Minibinder variants against a Bacillaceae DUF4362 domain-containing protein

A phenylalanine set between two glycines in a loop was the most distinctive residue of this site on the target, a DUF4362 domain-containing protein from Bacillaceae. The binder was a 74-residue minibinder with two helices. All structures and effects on binding here were computed predictions, and none was measured.

Target sequence: MKKLFPLYILVSLILLACQTQEEPAPKLPDYKPSEDDIVSMHGEIQNLDRFNSFIVHVQQGRKDTIRVVSYTEEGAPILHDLEYDGQVIHSILDTRRDGFGAGMIEERECKSVDIEKGKKQSNYTLTGCGWKKEDYSILIISK

Starting binder: SEELERKVKEISGKLKKMNKRGERLIKKLEKFKEKGVSPDSKEVQQAMIELFQNNQAIERILKIIEDELEELLQ

The two are predicted to dock like this:
């Protein structure tokens, strides 16, 4: 609550300073998840065993690649590719289908995945990305 | 200068949309509280995750702006 309020104040001030006109974005083809994708939707996760295998491979220094597909409130797919080469995780976050978000492809190289285990859920976070605070959550898994 | 103006308009548009989404998510969470929905429910947890991720996206865009401004002012 308190941390979120200053952020929205700052964003509101920026919006008051700028008038915007939206240009039509090129429409991308819809995305249908593949059989191999990890799909997170409405608190349910499909193909969780594949995600767990990736985490184990990163911990073992073994190469692996996955795609995590999540959905916005409006139903737009977010594609997150994680490619571990044995030393770093190449993170490709594709939000181009999300009309209410950044709408871009962001690439980062990250060192590892941190696991925050709580009472009812585990939060898997990319770390060592050179990002401020290293707090990108890949997936939250409920027990 | 024209390119800078175009980029500012594009980013402002994205920030406006992300702020609107954040407002909808906050209202959704307020409605859950009014209806007595458990904070441990999947619906509440999902809305909190989406709000958290939306705020991360806002922070990433603001960092991009900050870095570009630093480049211009050196």
């Amino acid at each position: 609550m308190k941390k979120l309020f200053p952020l929205y104040i700052l964003v509101s001030l920026i919006l008051l300073a700028c008038q915007t006109q939206e240009e039509p974005a090129p429409k991308l083809p819809d995305y249908k998840p593949s059989e191999d994708d990890i799909v997170s939707m409405h608190g349910e996760i499909q193909n969780l065993d594949r995600f767990n295998s990736f985490i184990v491979h990163v911990q073992q220094g073994r190469k692996d690649t996955i795609r995590v597909v999540s959905y916005t409130e409006e139903g737009a797919p977010i594609l997150h590719d994680l490619e571990y080469d044995g030393q770093v995780i190449h993170s490709i976050l594709d939000t181009r289908r999300d009309g209410f978000g950044a709408g871009m492809i962001e690439e980062r190289e990250c060192k590892s995945v941190d696991i925050e285990k709580g009472k009812k859920q585990s939060n898997y976070t990319l770390t060592g990305c050179g990002w401020k605070k290293e707090d990108y959550s890949i997936l939250i898994i409920s027990k | 200068s024209e390119e800078l103006e175009r980029k500012v308009k594009e980013i402002s548009g994205k920030l406006k949309k992300m702020n609107k989404r954040g407002e909808r998510l906050i209202k959704k969470l307020e409605k859950f509280k009014e209806k007595g929905v458990s904070p441990d429910s999947k619906e509440v947890q999902q809305a909190m995750i989406e709000l958290f991720q939306n705020n991360q996206a806002i922070e990433r865009i603001l960092k991009i702006i900050e870095d570009e401004l630093e480049e211009l002012l050196q």

Each mutant was built on and compared with the baseline, meaning the best design up to that point. Replacements always refer to the binder.

1. According to the model, M18W/I49F sharply decreased binding. Met18 on helix 1 had rested against target Gly101, and Ile49 on helix 2 against target Ile140. The mutant could not be placed reliably. Larger rings may have crowded either spot, but the pair did not show which.

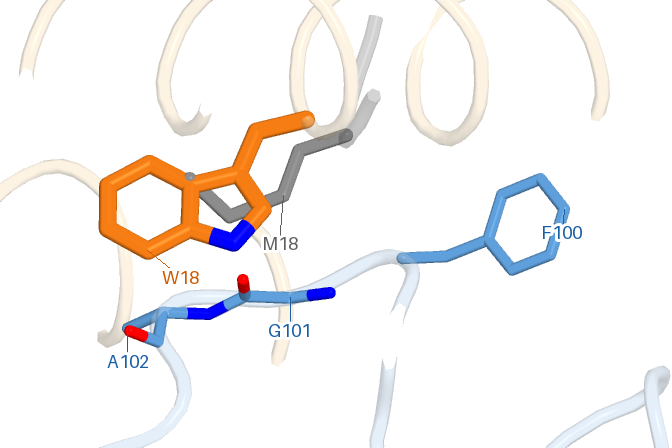
M18W near target Phe100, Gly101 and Ala102, with the old side chain gray, the new one orange and target residues blue. The close-ups each come from a single predicted structure, whose polar contacts are dashed; a bond that most other predictions lack is treated as absent in the text.

2. Carrying L25F/L51R, the binder formed a predicted interaction that roughly matched the baseline's. Phe25 on helix 1 leaned on target Glu73, which leucine had only grazed, while Arg51 on helix 2 gave up a contact with target Leu4. The binder shifted, and its Arg60 stopped packing against target Glu106. Neither replacement was kept.

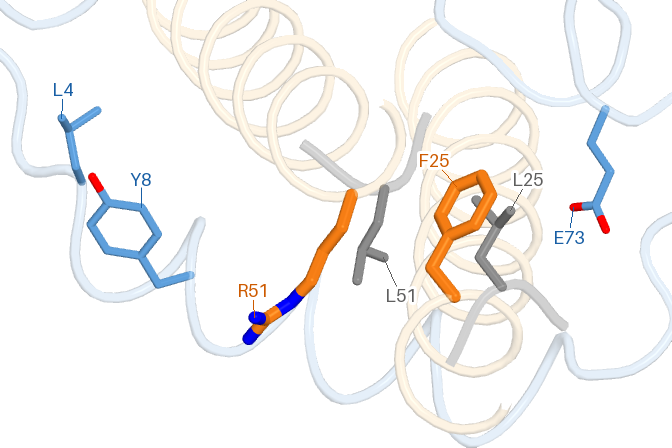
L25F/L51R with target Leu4, Tyr8 and Glu73.

3. S12K rendered the modelled binder no more or less sticky. Ser12 on helix 1 had touched target Thr20, whereas lysine only brushed target Leu15 and Cys18. The serine contact probably contributed little, and the baseline stayed.

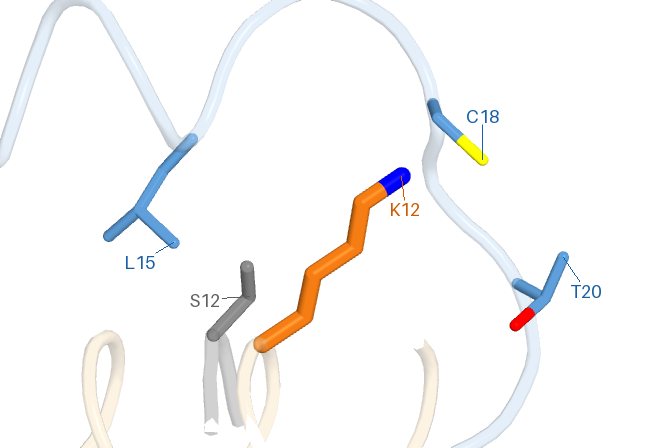
S12K with target Leu15, Cys18 and Thr20.

4. R21M/F52Y greatly decreased predicted binding. Arg21 on helix 1 had formed salt bridges with target Glu74 and Asp98 while lying against Thr72 and Phe100. Binder Phe52, on helix 2, had scarcely reached target Asp135. No dependable pose emerged. Methionine cannot pair with acids, making it the likelier cause, although it was not tested alone.

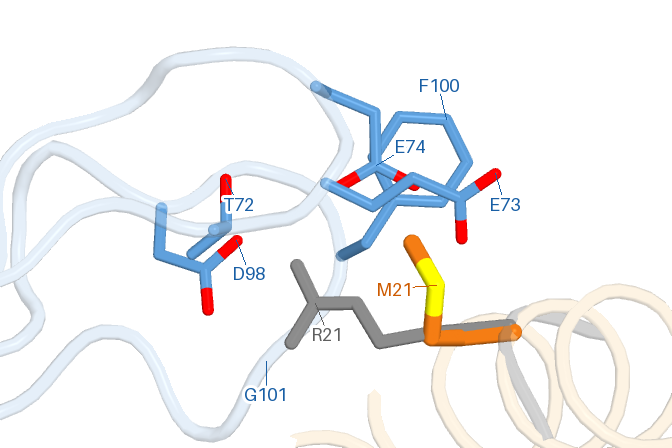
R21M laid onto the earlier design's pose, with target Thr72, Glu74, Asp98 and Phe100.

5. With E50Y/K63F, the computed interaction was far stronger than the baseline's, and both helix 2 replacements were carried forward. Glu50 had sat close to the like charge of target Glu73, whereas Tyr50 packed against target Thr72 and Glu73. Phe63 met target Lys132, where the old lysine had lacked a stable partner. The binder also moved, its Arg21 gaining a hydrogen bond to the target's Phe100 backbone and its Gln56 losing one to the Asp135 backbone. Both charge relief and aromatic packing may have helped.

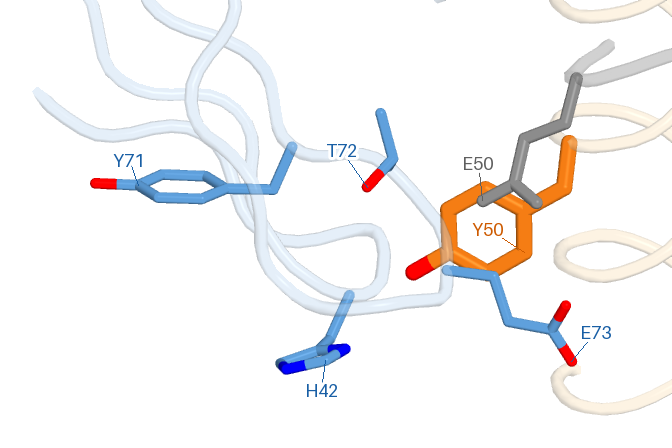
E50Y with target His42, Tyr71, Thr72 and Glu73.

6. R24N made the binder less sticky in the prediction. Arg24 on helix 1 had bridged target Glu73 and Glu74, and the shorter, neutral asparagine held no lasting contact. This single replacement suggested that the acidic loop favored a long, positive side chain here.

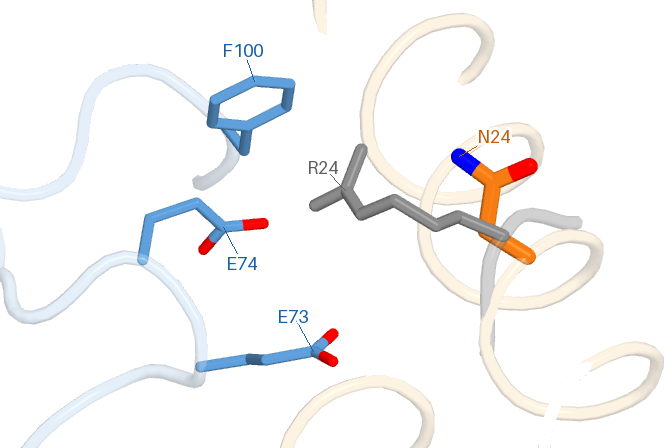
R24N with target Glu73, Glu74 and Phe100.

7. According to the model, M18K/L62F decreased binding by a wide margin. Lys18 kept methionine's contact with target Gly101, reached Phe100 and paired with Asp98, while position 62 on helix 2 stayed off the target. However, binder Arg21 lost its hydrogen bond to the target's Phe100 backbone. Lysine may have competed with that arginine, or Phe62 may have disturbed the binder's own packing.

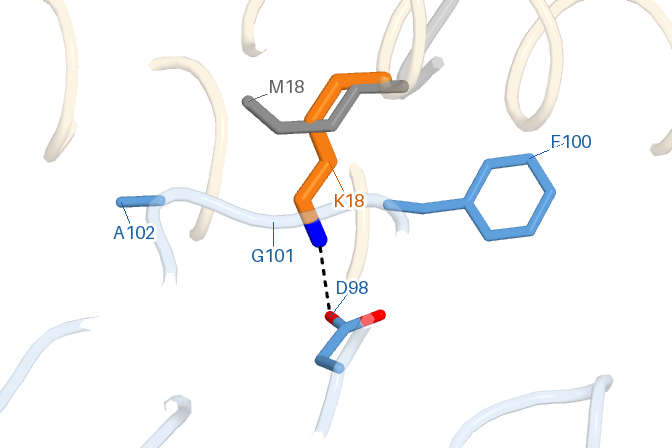
M18K with target Asp98, Phe100, Gly101 and Ala102.

8. Carrying I61Y, the binder formed a stronger predicted interaction and became the baseline. Ile61 on helix 2 had touched target Ala102, and tyrosine extended that contact to Met104. Covering more nonpolar surface apparently outweighed losses elsewhere, including the salt bridge from binder Lys42 to target Glu44.

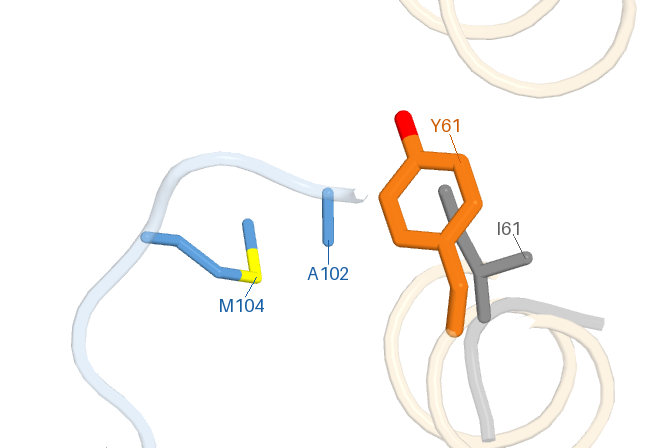
I61Y with target Ala102 and Met104.

9. Q56S left the modelled binder about as sticky as before and was not kept. Gln56 on helix 2 had lain against target Tyr136 and Ser137 and hydrogen-bonded to the latter's backbone. Serine maintained none of this, and the pose shifted, so those contacts seemed dispensable.

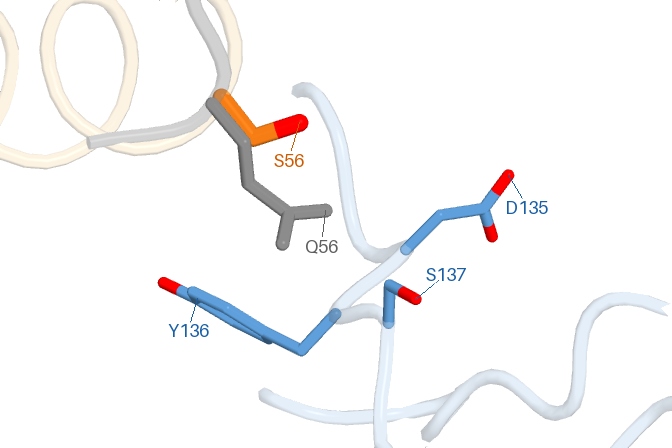
Q56S with target Asp135, Tyr136 and Ser137.

10. K20E/Q56E increased predicted binding, and both joined the baseline. Glu56 preserved the hydrogen bond to the target's Ser137 backbone and added a salt bridge with Lys133. On helix 1, Glu20 just grazed target Phe100, where lysine had held no contact. Binder Tyr50 also gained a hydrogen bond to target His42. The new charge pair was a plausible cause, though K20E may have contributed.

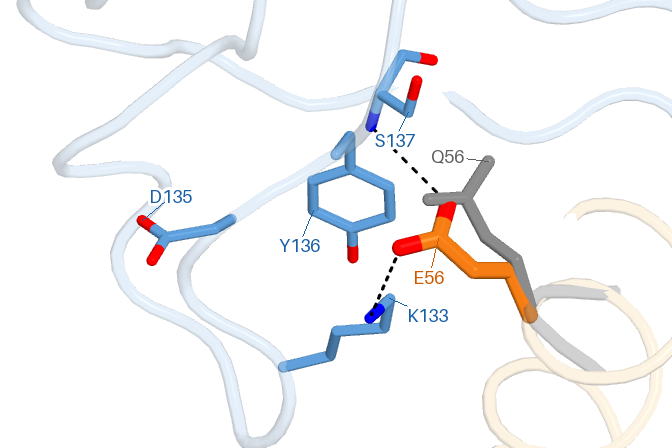
Q56E with target Lys133, Asp135, Tyr136 and Ser137.

11. With R21S/K28M, the computed interaction was far weaker than the baseline's. Arg21 had engaged target Glu74, Asp98 and Phe100, and Lys28, further along helix 1, had paired with target Glu73. The model found no convincing placement, plausibly because so much positive charge facing the acidic loops was gone.

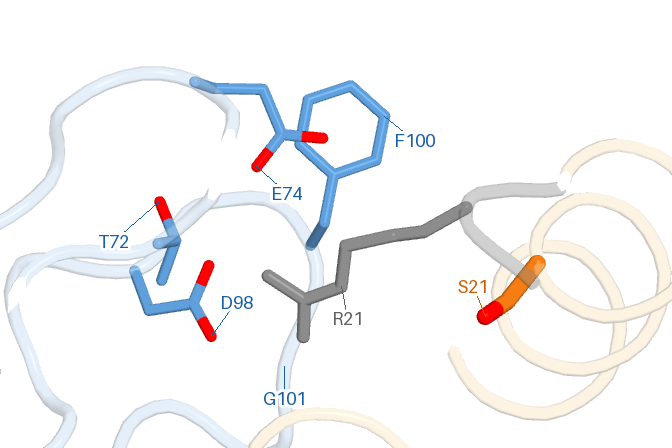
R21S laid onto the earlier design's pose, with target Glu74, Asp98 and Phe100.

12. Q45F/E56M rendered the binder much less sticky in the model. Gln45 on helix 2 had hardly met the target, whereas phenylalanine lay against target Gly43, Ile140 and Ser142. Met56 touched target Ser137 but lost the backbone hydrogen bond and the Lys133 salt bridge. The pose moved, and binder Tyr50 lost its hydrogen bond to target His42. Since a neutral serine had been tolerated at 56 earlier, displacement by the new ring may have shared the blame.

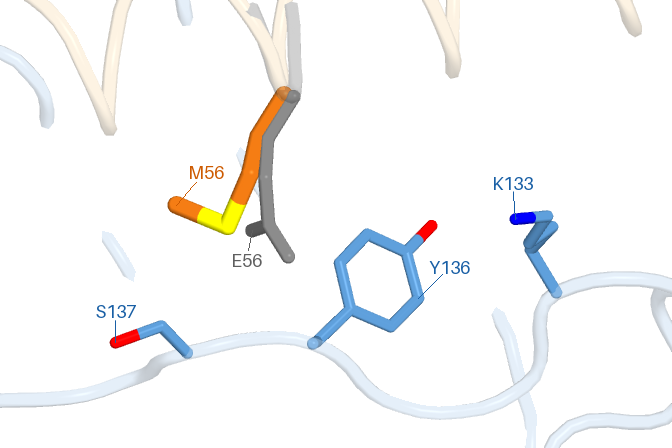
E56M with target Lys133, Tyr136 and Ser137.

13. According to the model, V8A/Q46L left binding essentially unaffected, so the baseline stood. Position 8 on helix 1 was off the interface either way. Leu46 on helix 2 still contacted target His42 but lacked glutamine's hydrogen bond to the Gly43 backbone, which apparently mattered little.

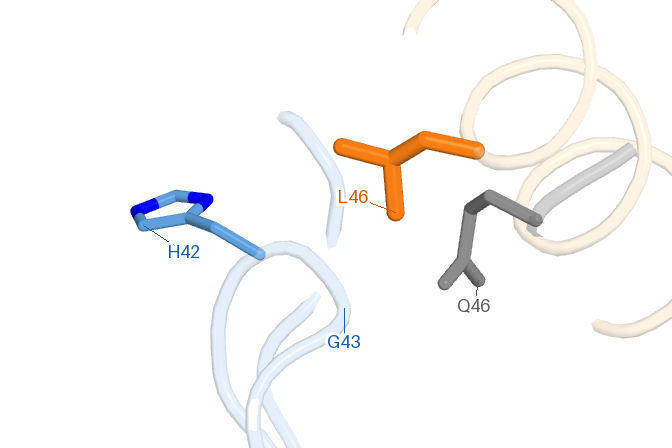
Q46L with target His42 and Gly43.

14. Carrying R21N/Y50A, the binder had a far weaker predicted interaction and no reliable pose. Asparagine lacked the charge and reach that Arg21 had brought to target Glu74 and Asp98. Alanine removed the side chain that had met target His42, Thr72 and Glu73. Either loss could have dominated.

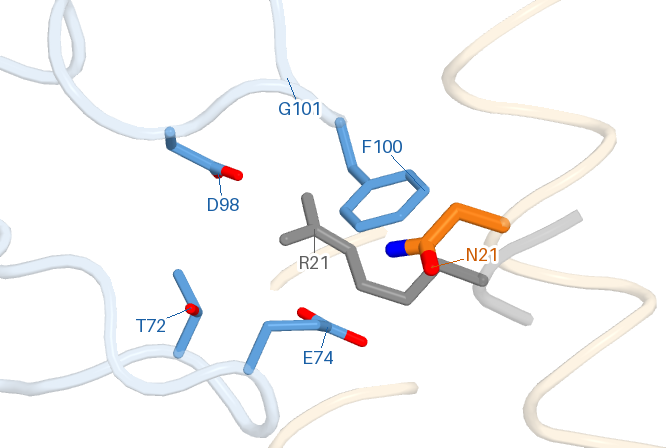
R21N laid onto the earlier design's pose, with target Thr72, Glu74, Asp98 and Phe100.

15. M18T/Y61F made the modelled binder far less sticky. Thr18 traded packing against target Gly101 for a hydrogen bond to the Phe100 backbone. Phe61, lacking the hydroxyl, kept target Ala102 but no longer reached Met104. Binder Glu56 also lost its salt bridge with target Lys133. Both shorter side chains may have loosened the fit along the Phe100 loop.

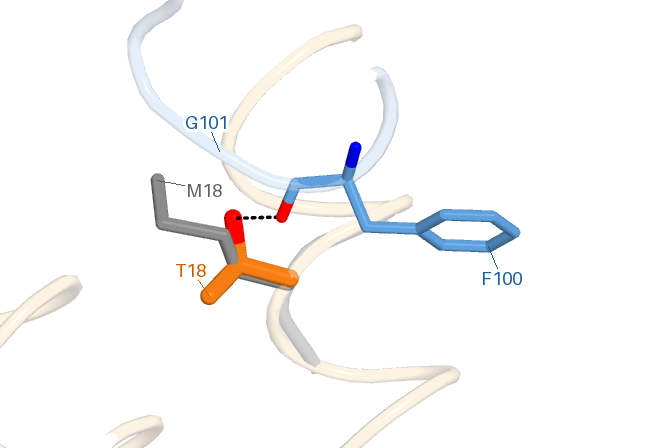
M18T with target Phe100 and Gly101, the old binder laid onto the new pose.

16. K42E left predicted binding about the same and was not adopted. Reversing this helix 2 charge removed a salt bridge with target Glu44, while binder Asp67 gained a hydrogen bond to target Trp131. The bridge was presumably minor, or its loss was offset.

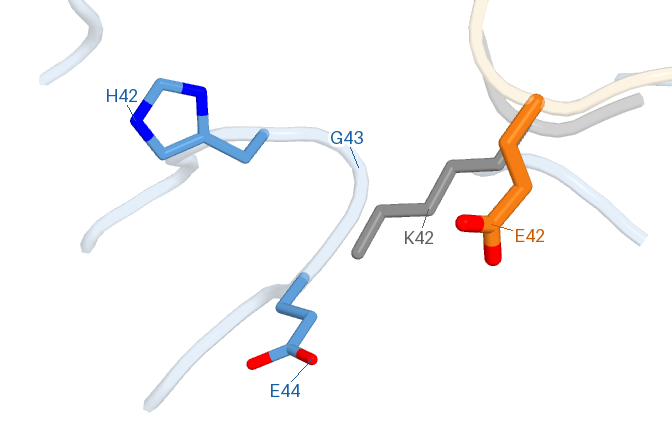
K42E with target His42, Gly43 and Glu44.

17. With M18A, the computed interaction was weaker than the baseline's. Alanine lost the packing against target Gly101, though its backbone hydrogen-bonded to that of target Phe100. Glycine leaves the loop's backbone exposed, and a long, flexible, nonpolar methionine probably covered it better.

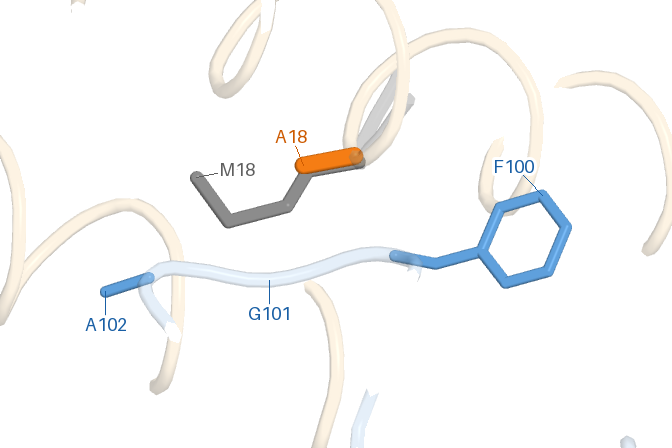
M18A with target Phe100, Gly101 and Ala102.

18. R24V/R60H rendered the binder far less sticky in the prediction. Val24 lost arginine's contacts with target Glu74 and Phe100. Arg60 on helix 2 had stretched across target Leu93, Lys133 and Tyr136 and formed a salt bridge with Glu106. Histidine kept Tyr136 and hydrogen-bonded to Glu106 instead. The result agreed with R24N, but the share due to R60H remained unknown.

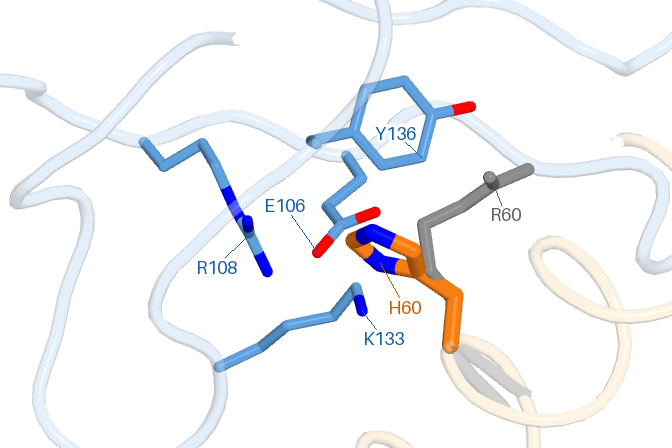
R60H with target Glu106, Arg108, Lys133 and Tyr136, the old binder laid onto the new pose.

The best design overall was mutant 10, carrying K20E/E50Y/Q56E/I61Y/K63F. It was predicted to bind far better than the start, with a confidently modelled interface.

Final binder: SEELERKVKEISGKLKKMNERGERLIKKLEKFKEKGVSPDSKEVQQAMIYLFQNNEAIERYLFIIEDELEELLQ

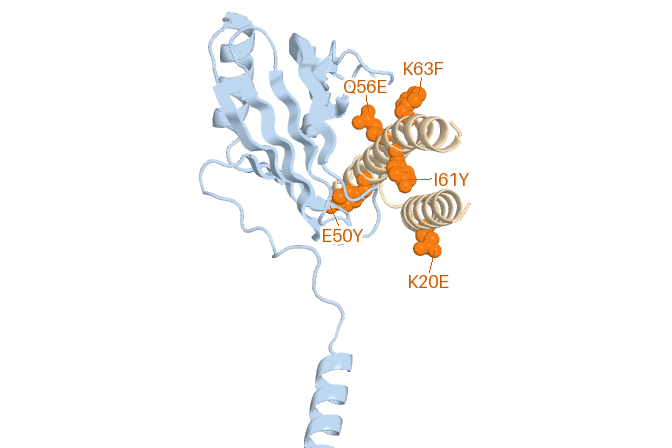
The final complex, with the target pale blue, the binder pale orange and side chains that differ from the start as orange spheres.

On binder helix 1, the predictions favored long, positive side chains facing the target's acidic loops: Arg21 at Glu74, Asp98 and Phe100, Arg24 at Glu74 and Phe100, and Lys28 at Glu73. Of these, only Arg24 was tested alone, but every mutant lacking Arg21 lost a reliable pose. Methionine was preferred at binder position 18, over target Gly101, where mutants with smaller, bulkier or charged residues all fared worse.

On helix 2, they favored aromatic side chains: Tyr50 against target His42, Thr72 and Glu73, Tyr61 against target Ala102 and Met104, and Phe63 against target Trp131, Lys132 and Lys133. Complementary charges accompanied them, with binder Glu56 at target Lys133 and binder Arg60 at target Glu106. Among these, only Tyr61 had its benefit isolated. Binder positions 8, 12, 25, 42, 46 and 51 tolerated the replacements tried. The predictions argued against placing an acid beside target Glu73, shortening the interface arginines, and adding a contact at the cost of the hydrogen bonds and salt bridges around it.